# Binder mutations at the surface of a pyridoxamine 5'-phosphate oxidase domain protein

The target was a pyridoxamine 5'-phosphate oxidase N-terminal domain-containing protein from the Terrabacteria group, possibly a single domain of it.

Target sequence: MISQEIQTLLSKSNNAIIGVNRTVGAPQLTPVWYAWDGTSFFFTTTKDRAKYLNLKRDPSISLIVDDLATHKYVVAYGRAEIIEHNFGKLLHPIVEKYAPADRVELMVKSVIDDPSRVLIVLHPDKILTNE

Starting minibinder: SKLTGQEKQLQADRRAERKELKALLDKGIAIAAQPNVSDAEQAEAEQIYVKGLIWIRDGDYADFAEEAELEDINELFALIKKLGELLDEVRAAR

The two are predicted to dock like this:
Amino acid sequence: MISQEIQTLLSKSNNAIIGVNRTVGAPQLTPVWYAWDGTSFFFTTTKDRAKYLNLKRDPSISLIVDDLATHKYVVAYGRAEIIEHNFGKLLHPIVEKYAPADRVELMVKSVIDDPSRVLIVLHPDKILTNE
Amino acid sequence: SKLTGQEKQLQADRRAERKELKALLDKGIAIAAQPNVSDAEQAEAEQIYVKGLIWIRDGDYADFAEEAELEDINELFALIKKLGELLDEVRAAR
């Protein structure tokens, strides 16, 4: 169970930076829009992105959300699950968090209508925070 | 550069994606810049704008891009911003 302060941090629209392993060299880092449901982190990508190909090969993933306003951050380590179908209800909270309210439904539809679209679930096995 | 076959395919995919998005944004801007925009036209231009915002947020839009391609990427950012501004004006006129 994470603290209320960390739950508040994760509700803000700061980007997450995800880290995924490459075959050689340092991990790939990319910013993503995400949501946290109390158990797992969710973000979306497409099958024609490097991060998808890397996660398909090696599902090890890390994430950091850094909040400069409070000097707090959350780091998660875990495994990625790739969801290829019927993920609209998991996608909706992500878009609602970052998009203007009057564009949420249009954006969700546009994302879901892309046949290459997938949703990534980060299942944490370790979460670290500073106080 | 010494790209692998998979990396060359990723590069080609991003190039095709940028070309398609530019054509859509040009169309959306033309729609939104009209003196009278119908509800159906506004909805089409809004769809295009949202596709631009999604492109920004997918990240990796510059996967294996050569330096010469950065102007094309910056142009897309500018076109997305312009379309958003025009659509704000369309909404204000209603």
């Amino acid at each position: 169970m994470i603290s209320q302060e960390i739950q508040t941090l994760l509700s803000k629209s700061n980007n997450a930076i995800i880290g995924v392993n490459r075959t050689v060299g340092a991990p790939q880092l990319t910013p993503v829009w995400y949501a946290w449901d109390g158990t797992s982190f969710f973000f979306t990508t497409t099958k024609d992105r490097a991060k998808y190909l890397n996660l398909k090969r090696d599902p090890s993933i890390s994430l950091i959300v850094d909040d400069l306003a409070t000097h707090k951050y959350v780091v998660a380590y875990g495994r990625a699950e790739i969801i290829e179908h019927n993920f609209g209800k998991l996608l909706h909270p992500i878009v609602e968090k970052y998009a203007p309210a009057d564009r949420v439904e249009l954006m969700v539809k546009s994302v879901i209508d892309d046949p290459s679209r997938v949703l990534i679930v980060l299942h944490p096995d370790k979460i670290l925070t500073n106080e | 550069s010494k790209l692998t076959g998979q990396e060359k395919q990723l590069q080609a995919d991003r190039r095709a994606e940028r070309k398609e998005l530019k054509a859509l944004l040009d169309k959306g801007i033309a729609i939104a810049a009209q003196p009278n925009v119908s509800d159906a036209e506004q909805a089409e231009a809004e769809q295009i704008y949202v596709k631009g915002l999604i492109w920004i947020r997918d990240g990796d839009y510059a996967d294996f891009a050569e330096e010469a391609e950065l102007e094309d990427i910056n142009e897309l950012f500018a076109l997305i911003k312009k379309l958003g501004e025009l659509l704000d004006e369309v909404r204000a006129a209603r």

All structures and binding outcomes here were computed, not measured in experiments.

## Helix 1 and the loop after helix 2

Round 1 made two mutations in the binder, R to K at position 14 and D to N at position 63. Predicted binding declined sharply. In helix 1, R14 had formed a salt bridge with target D48 and a hydrogen bond to its backbone, while loop residue D63 only grazed target A50. Lysine keeps the charge but lacks arginine's broad hydrogen-bonding group, which may have mattered. The variant could not be placed reliably, however, and neither mutation could be singled out.

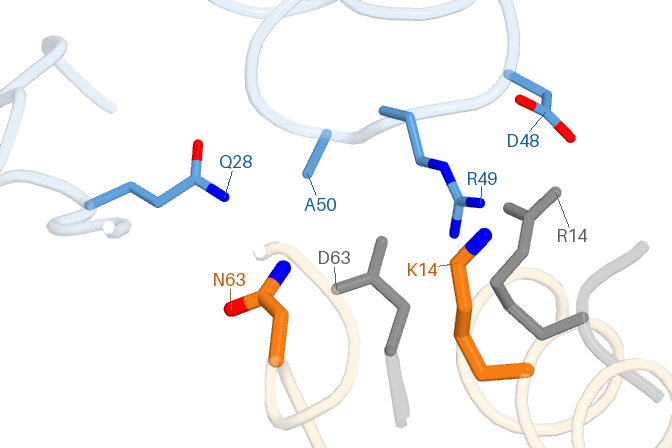
R to K at position 14 and D to N at position 63 near target Q28, D48, R49 and A50, with old side chains gray, new ones orange and target residues blue. In every panel, a dashed line is a polar contact in that particular model; the text follows the consensus of the predictions, so the two can differ.

The round 2 variant, Q to E at position 6 with L to Q at position 10, was predicted to bind better and became the working design. Both positions lie in helix 1. E6 still packed against target L53 and added a salt bridge with target R57. L10 had rested on target A50 and L53, whereas Q10 packed against target R49 and A50 and hydrogen-bonded to the backbone of D48 and A50. Binder E7 also gained a salt bridge with target R22. The pair probably suited a basic surface with exposed backbone groups.

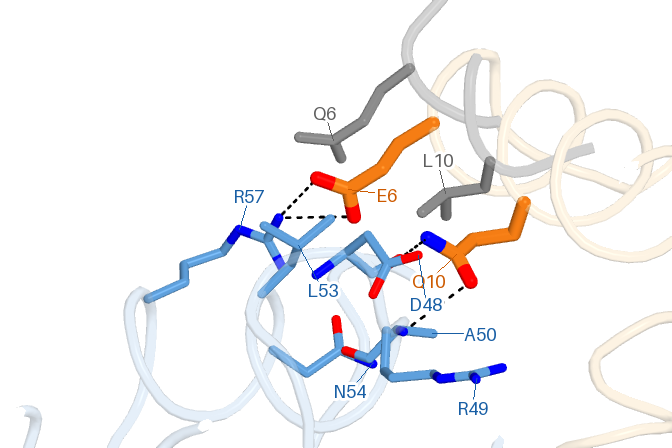
Q to E at position 6 and L to Q at position 10 near target D48, R49, A50, L53, N54 and R57.

## The charged contacts of helices 1 and 2

With E to Y at position 7 and Q to Y at position 47, round 3 left the working design as by far the better predicted binder. E7 in helix 1 had paired with target R22, and Q47 in helix 2 had only brushed target L106. Tyrosine cannot form that salt bridge and adds bulk at both sites, but no dependable pose emerged to show which mattered.

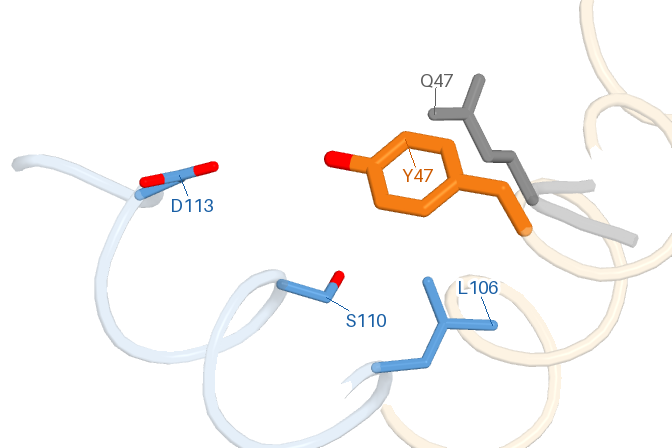
Q to Y at position 47 near target L106, S110 and D113.

Round 4 changed E to K at position 46, in helix 2. The outcome was a large decline in predicted binding. E46 had formed a salt bridge with target R103, and K46 put a positive charge beside that arginine instead. New packing against target L106 apparently could not make up for turning attraction into repulsion.

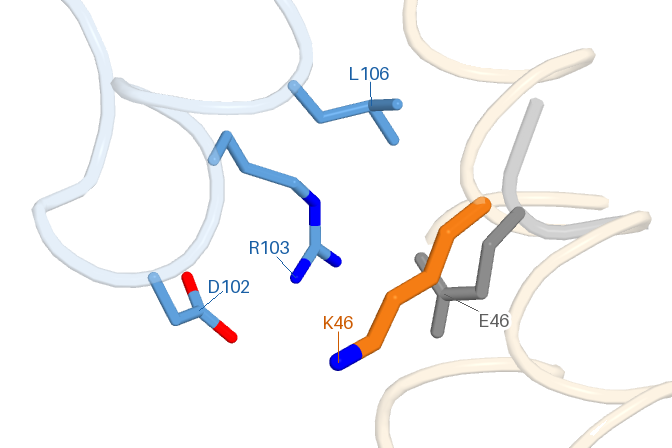
E to K at position 46 near target D102, R103 and L106.

The round 5 variant, R to Y at position 14, was modelled as a weaker binder and dropped. Y14 still packed against target R49, without arginine's like charge, and hydrogen-bonded to the backbone of target A50. However, the salt bridge with target D48 disappeared, as did those from binder E7 to target R22 and binder D60 to target R49. The pairing with D48 seemed worth the cost of sitting near R49.

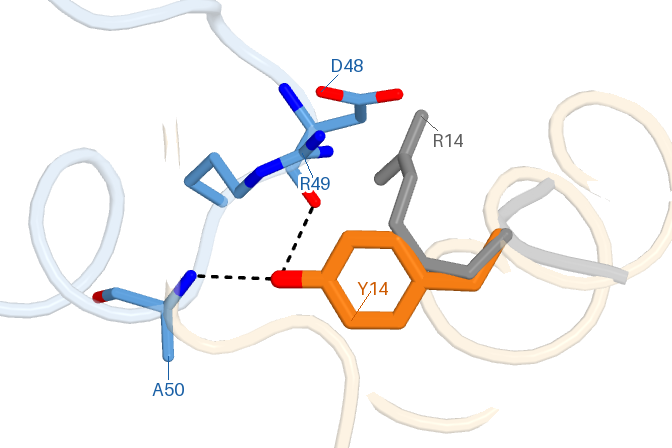
R to Y at position 14 near target D48, R49 and A50, with the old binder laid onto the new pose.

## The loop and the end of helix 2

After D to S at position 60 in round 6, the working design remained the better predicted binder. This loop aspartate had formed salt bridges with both target R49 and K51. Serine kept the packing against R49 and hydrogen-bonded to K51, and binder E6 lost its contacts with target L53 and R57. A neutral hydroxyl was probably a poor substitute for an acid between two basic residues.

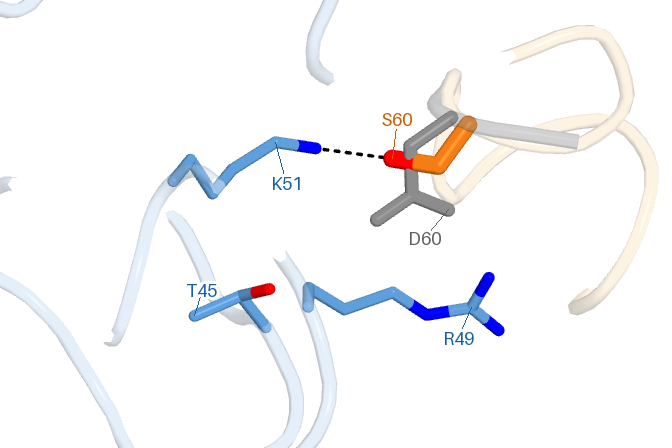
D to S at position 60 near target T45, R49 and K51.

Round 7 introduced R to Y at position 57 and F to R at position 64. Predicted binding fell. In helix 2, Y57 packed against target W33 just as the arginine had. In the loop, F64 had rested on target A50, but R64 found no stable partner. Binder E6 and E7 also lost their salt bridges. Exchanging a hydrophobic contact for a charge on this basic surface may have contributed, although the two mutations were not separated.

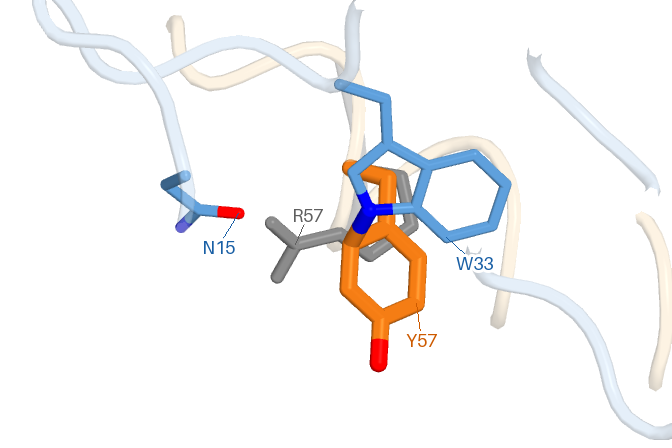
R to Y at position 57 near target N15 and W33.

The round 8 variant, G to N at position 59 with D to E at position 63, was predicted to bind worse and was set aside. G59 had lightly touched target T30 and P31, and N59 made similarly faint contact with target R49. The longer E63 kept the hydrogen bond to target Q28 and reached target R22 for a salt bridge. Against that, binder E7 lost R22, E6 lost target R57, and D58 lost its salt bridge with target R49. The loop's gains apparently came at the expense of existing pairs.

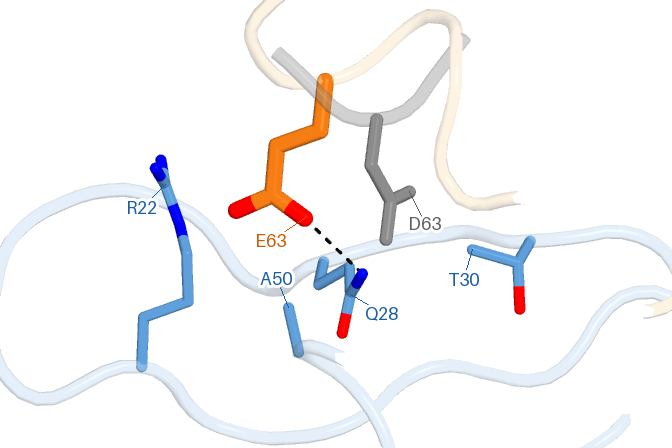
D to E at position 63 near target R22, Q28, T30 and A50.

When G to T at position 59 was tried alone in round 9, the working design again came out ahead in the predictions. T59 only skimmed target T30, R49 and K51. Binder D58 and D60 gained hydrogen bonds, but E6 and E7 lost their salt bridges, and Q10 lost its bond to the backbone of target D48. Both replacements for G59 thus coincided with lost helix 1 contacts, suggesting that glycine's small size or backbone freedom helped the loop and helix fit at once.

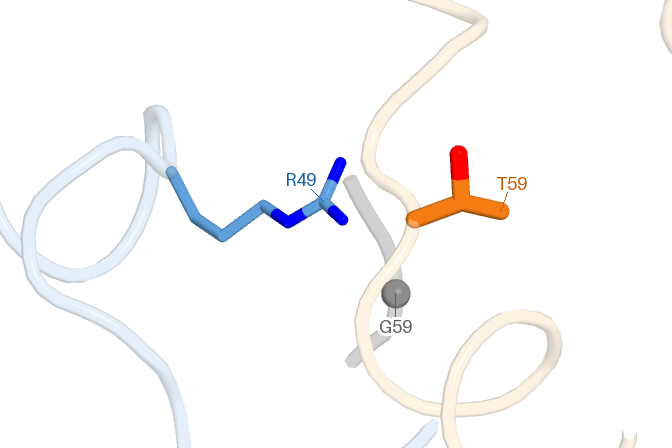
G to T at position 59 near target R49, with the old binder laid onto the new pose.

## The face of helix 2 and the adjoining loop

Round 10 made two mutations in helix 2, E to W at position 46 and L to D at position 53. Predicted binding dropped steeply. E46 had paired with target R103, and binder L53 had packed against target P100 and M107. The variant had no reliable pose, but removing a salt bridge and placing an acid against nonpolar residues were both plausible causes.

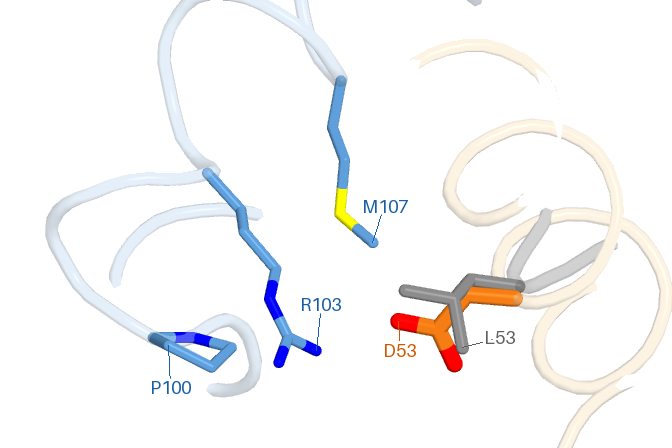
L to D at position 53 near target P100, R103 and M107.

The round 11 variant, Q to L at position 47 with R to K at position 57, was predicted to bind better and was carried forward. Like the glutamine before it, L47 made only marginal contact, with target L106 and now S110. K57 kept arginine's packing against target W33, added packing against target M107 and hydrogen-bonded to target T44, though its charge lay near target R117. The slimmer lysine may have fitted this site better, but leucine's share in the gain remained unknown.

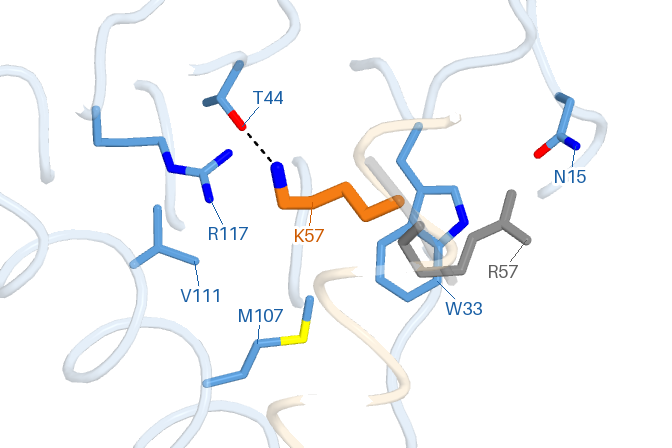
R to K at position 57 near target N15, W33, T44, M107, V111 and R117.

With L to E at position 53 and D to Q at position 60, round 12 fell short of the working design in predicted binding. The binder shifted on the target. L53 had packed against target M107, whereas E53 lay against target W33. Q60 traded aspartate's packing on target R49 for a backbone-to-backbone hydrogen bond with target A50. Helix 2 gained some packing, but binder E6, E7 and Q10 each lost a contact. As in round 10, an acid at position 53 may have been ill suited to the nonpolar surface, though it was never tested alone.

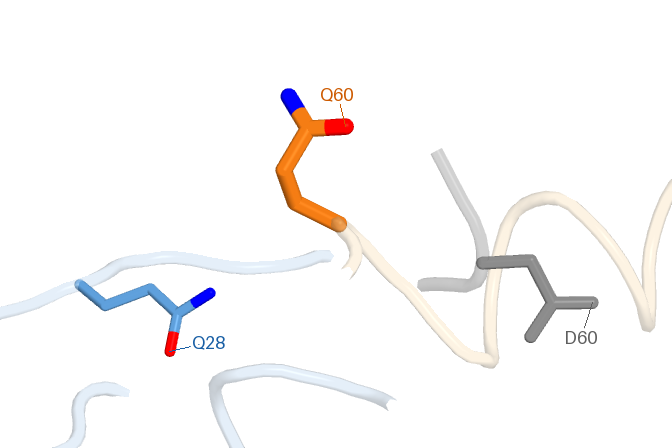
D to Q at position 60 near target Q28, with the old binder laid onto the new pose.

Round 13 combined E to K at position 46 with F to V at position 64. The predicted outcome was a large decline. E46 had paired with target R103 and F64 had packed against target A50, but the variant's contacts could not be modelled with confidence. The charge reversal alone had been very costly in round 4, so this round revealed little about valine.

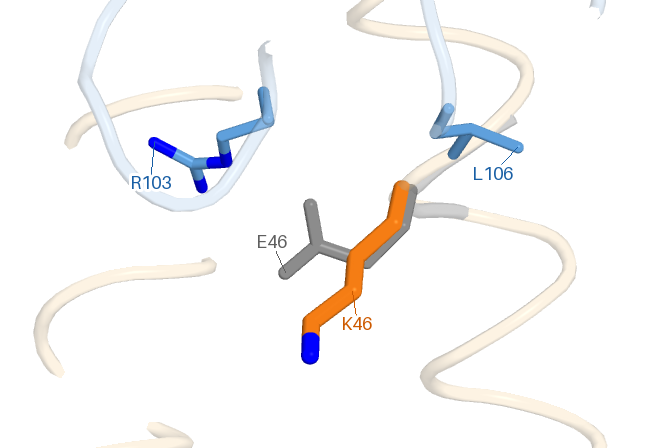
E to K at position 46 near target R103 and L106, with the variant laid onto the earlier design's pose.

The round 14 variant, Y to Q at position 61 with A to W at position 62, was expected to bind far worse and was discarded. In the loop, Y61 had grazed target P31 and A62 had packed against target T30. Tryptophan may have been too large for the space alanine occupied against this strand, but without a trustworthy pose that remained conjecture.

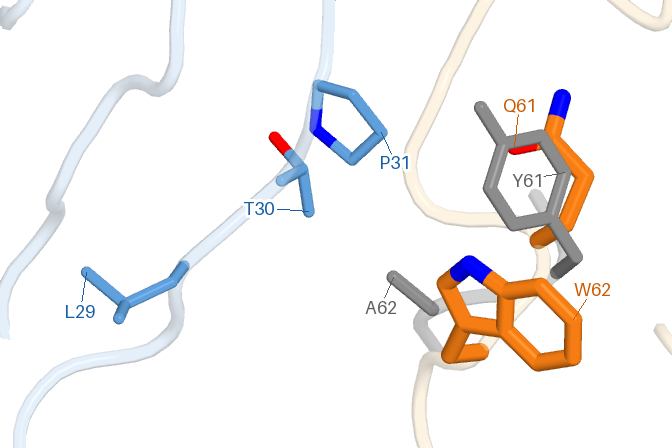
Y to Q at position 61 and A to W at position 62 near target L29, T30 and P31, with the variant laid onto the earlier design's pose.

## Helix 2 opposite target R103 and W33

After E to Q at position 46 in round 15, the working design was still the stronger predicted binder. Glutamine, similar in shape but neutral, reduced the salt bridge with target R103 to a hydrogen bond. The loss was smaller than with lysine in round 4. That order, acidic above neutral above basic, pointed to charge as the main requirement here.

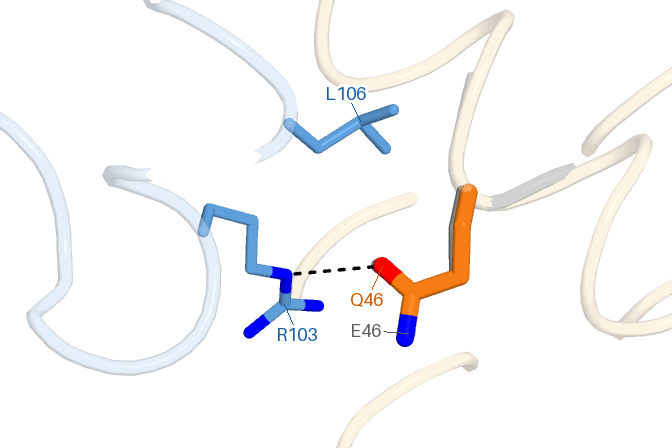
E to Q at position 46 near target R103 and L106.

Round 16 changed K to M at position 57. Predicted binding improved greatly, and the variant became the working design. M57 kept the packing against target W33 and M107, and packed against target T44 where lysine had made a hydrogen bond. The like-charge contact with target R117 was gone, and binder D63 gained packing and a hydrogen bond to the backbone at target A50. Methionine probably supplied the same slender, flexible chain without bringing a charge into a largely nonpolar site beside an arginine.

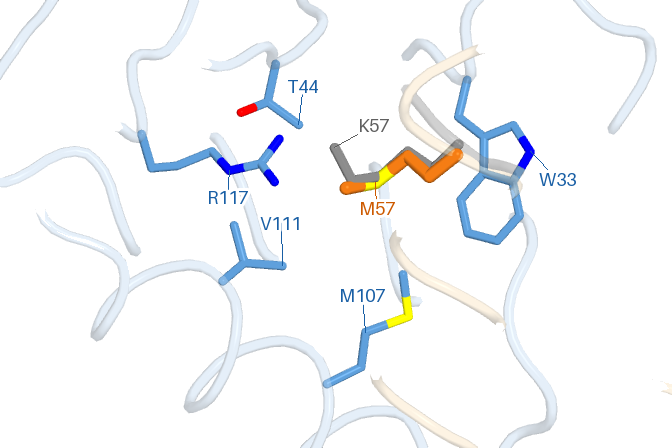
K to M at position 57 near target W33, T44, M107, V111 and R117.

The round 17 variant, Y to R at position 49, was predicted to bind worse and was not kept. Binder Y49 had packed against target R103. The new arginine did so too, but set like charges side by side, and R103 lost both its packing with binder V50 and its salt bridge with binder D88. Repulsion probably unsettled this cluster.

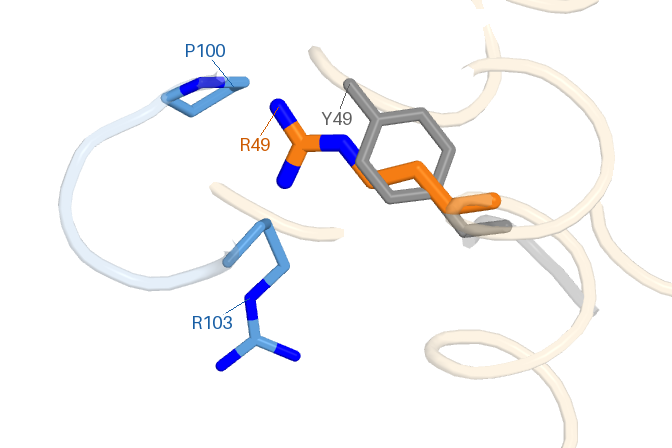
Y to R at position 49 near target P100 and R103.

## The resulting complex

The best design came from round 16. It had a confidently modelled interface and was predicted to bind far better than the start. It carried Q to E at position 6, L to Q at position 10, Q to L at position 47 and R to M at position 57.

Final sequence: SKLTGEEKQQQADRRAERKELKALLDKGIAIAAQPNVSDAEQAEAELIYVKGLIWIMDGDYADFAEEAELEDINELFALIKKLGELLDEVRAAR

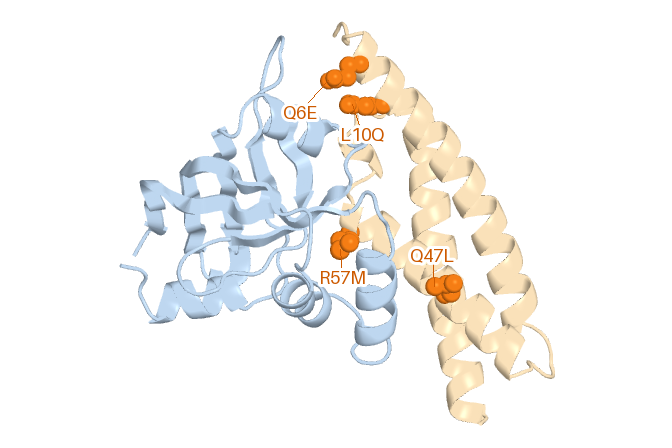
The whole final complex, with the target pale blue, the binder pale orange and side chains that differ from the start as orange spheres.

## What the target favored

The predictions favored a nonpolar face on helix 2, with binder V50, L53, I54 and M57 covering target W33, L106, M107 and V111. At position 57, a flexible, uncharged side chain did best.

Around that face, they favored acids opposite the target's basic residues: binder E46 at R103, D58 at R49 and R117, E17 at R49, E7 at R22 and E6 at R57. Position 60 also did better as aspartate, although its salt bridges did not persist in the final model. Binder R14 supplied the reverse pairing with target D48, and polar Q10 was favored together with E6. In the loop, the preferred design kept G59 and A62 small and Y61 and F64 aromatic.

The predictions argued most clearly against positive charge near target R103 or R117, neutralizing E46 and replacing R14 with tyrosine. Adding a side chain at position 59 was also disfavored. Acids at position 53 and bulk at position 62 looked unfavorable too, but only on the evidence of paired mutations.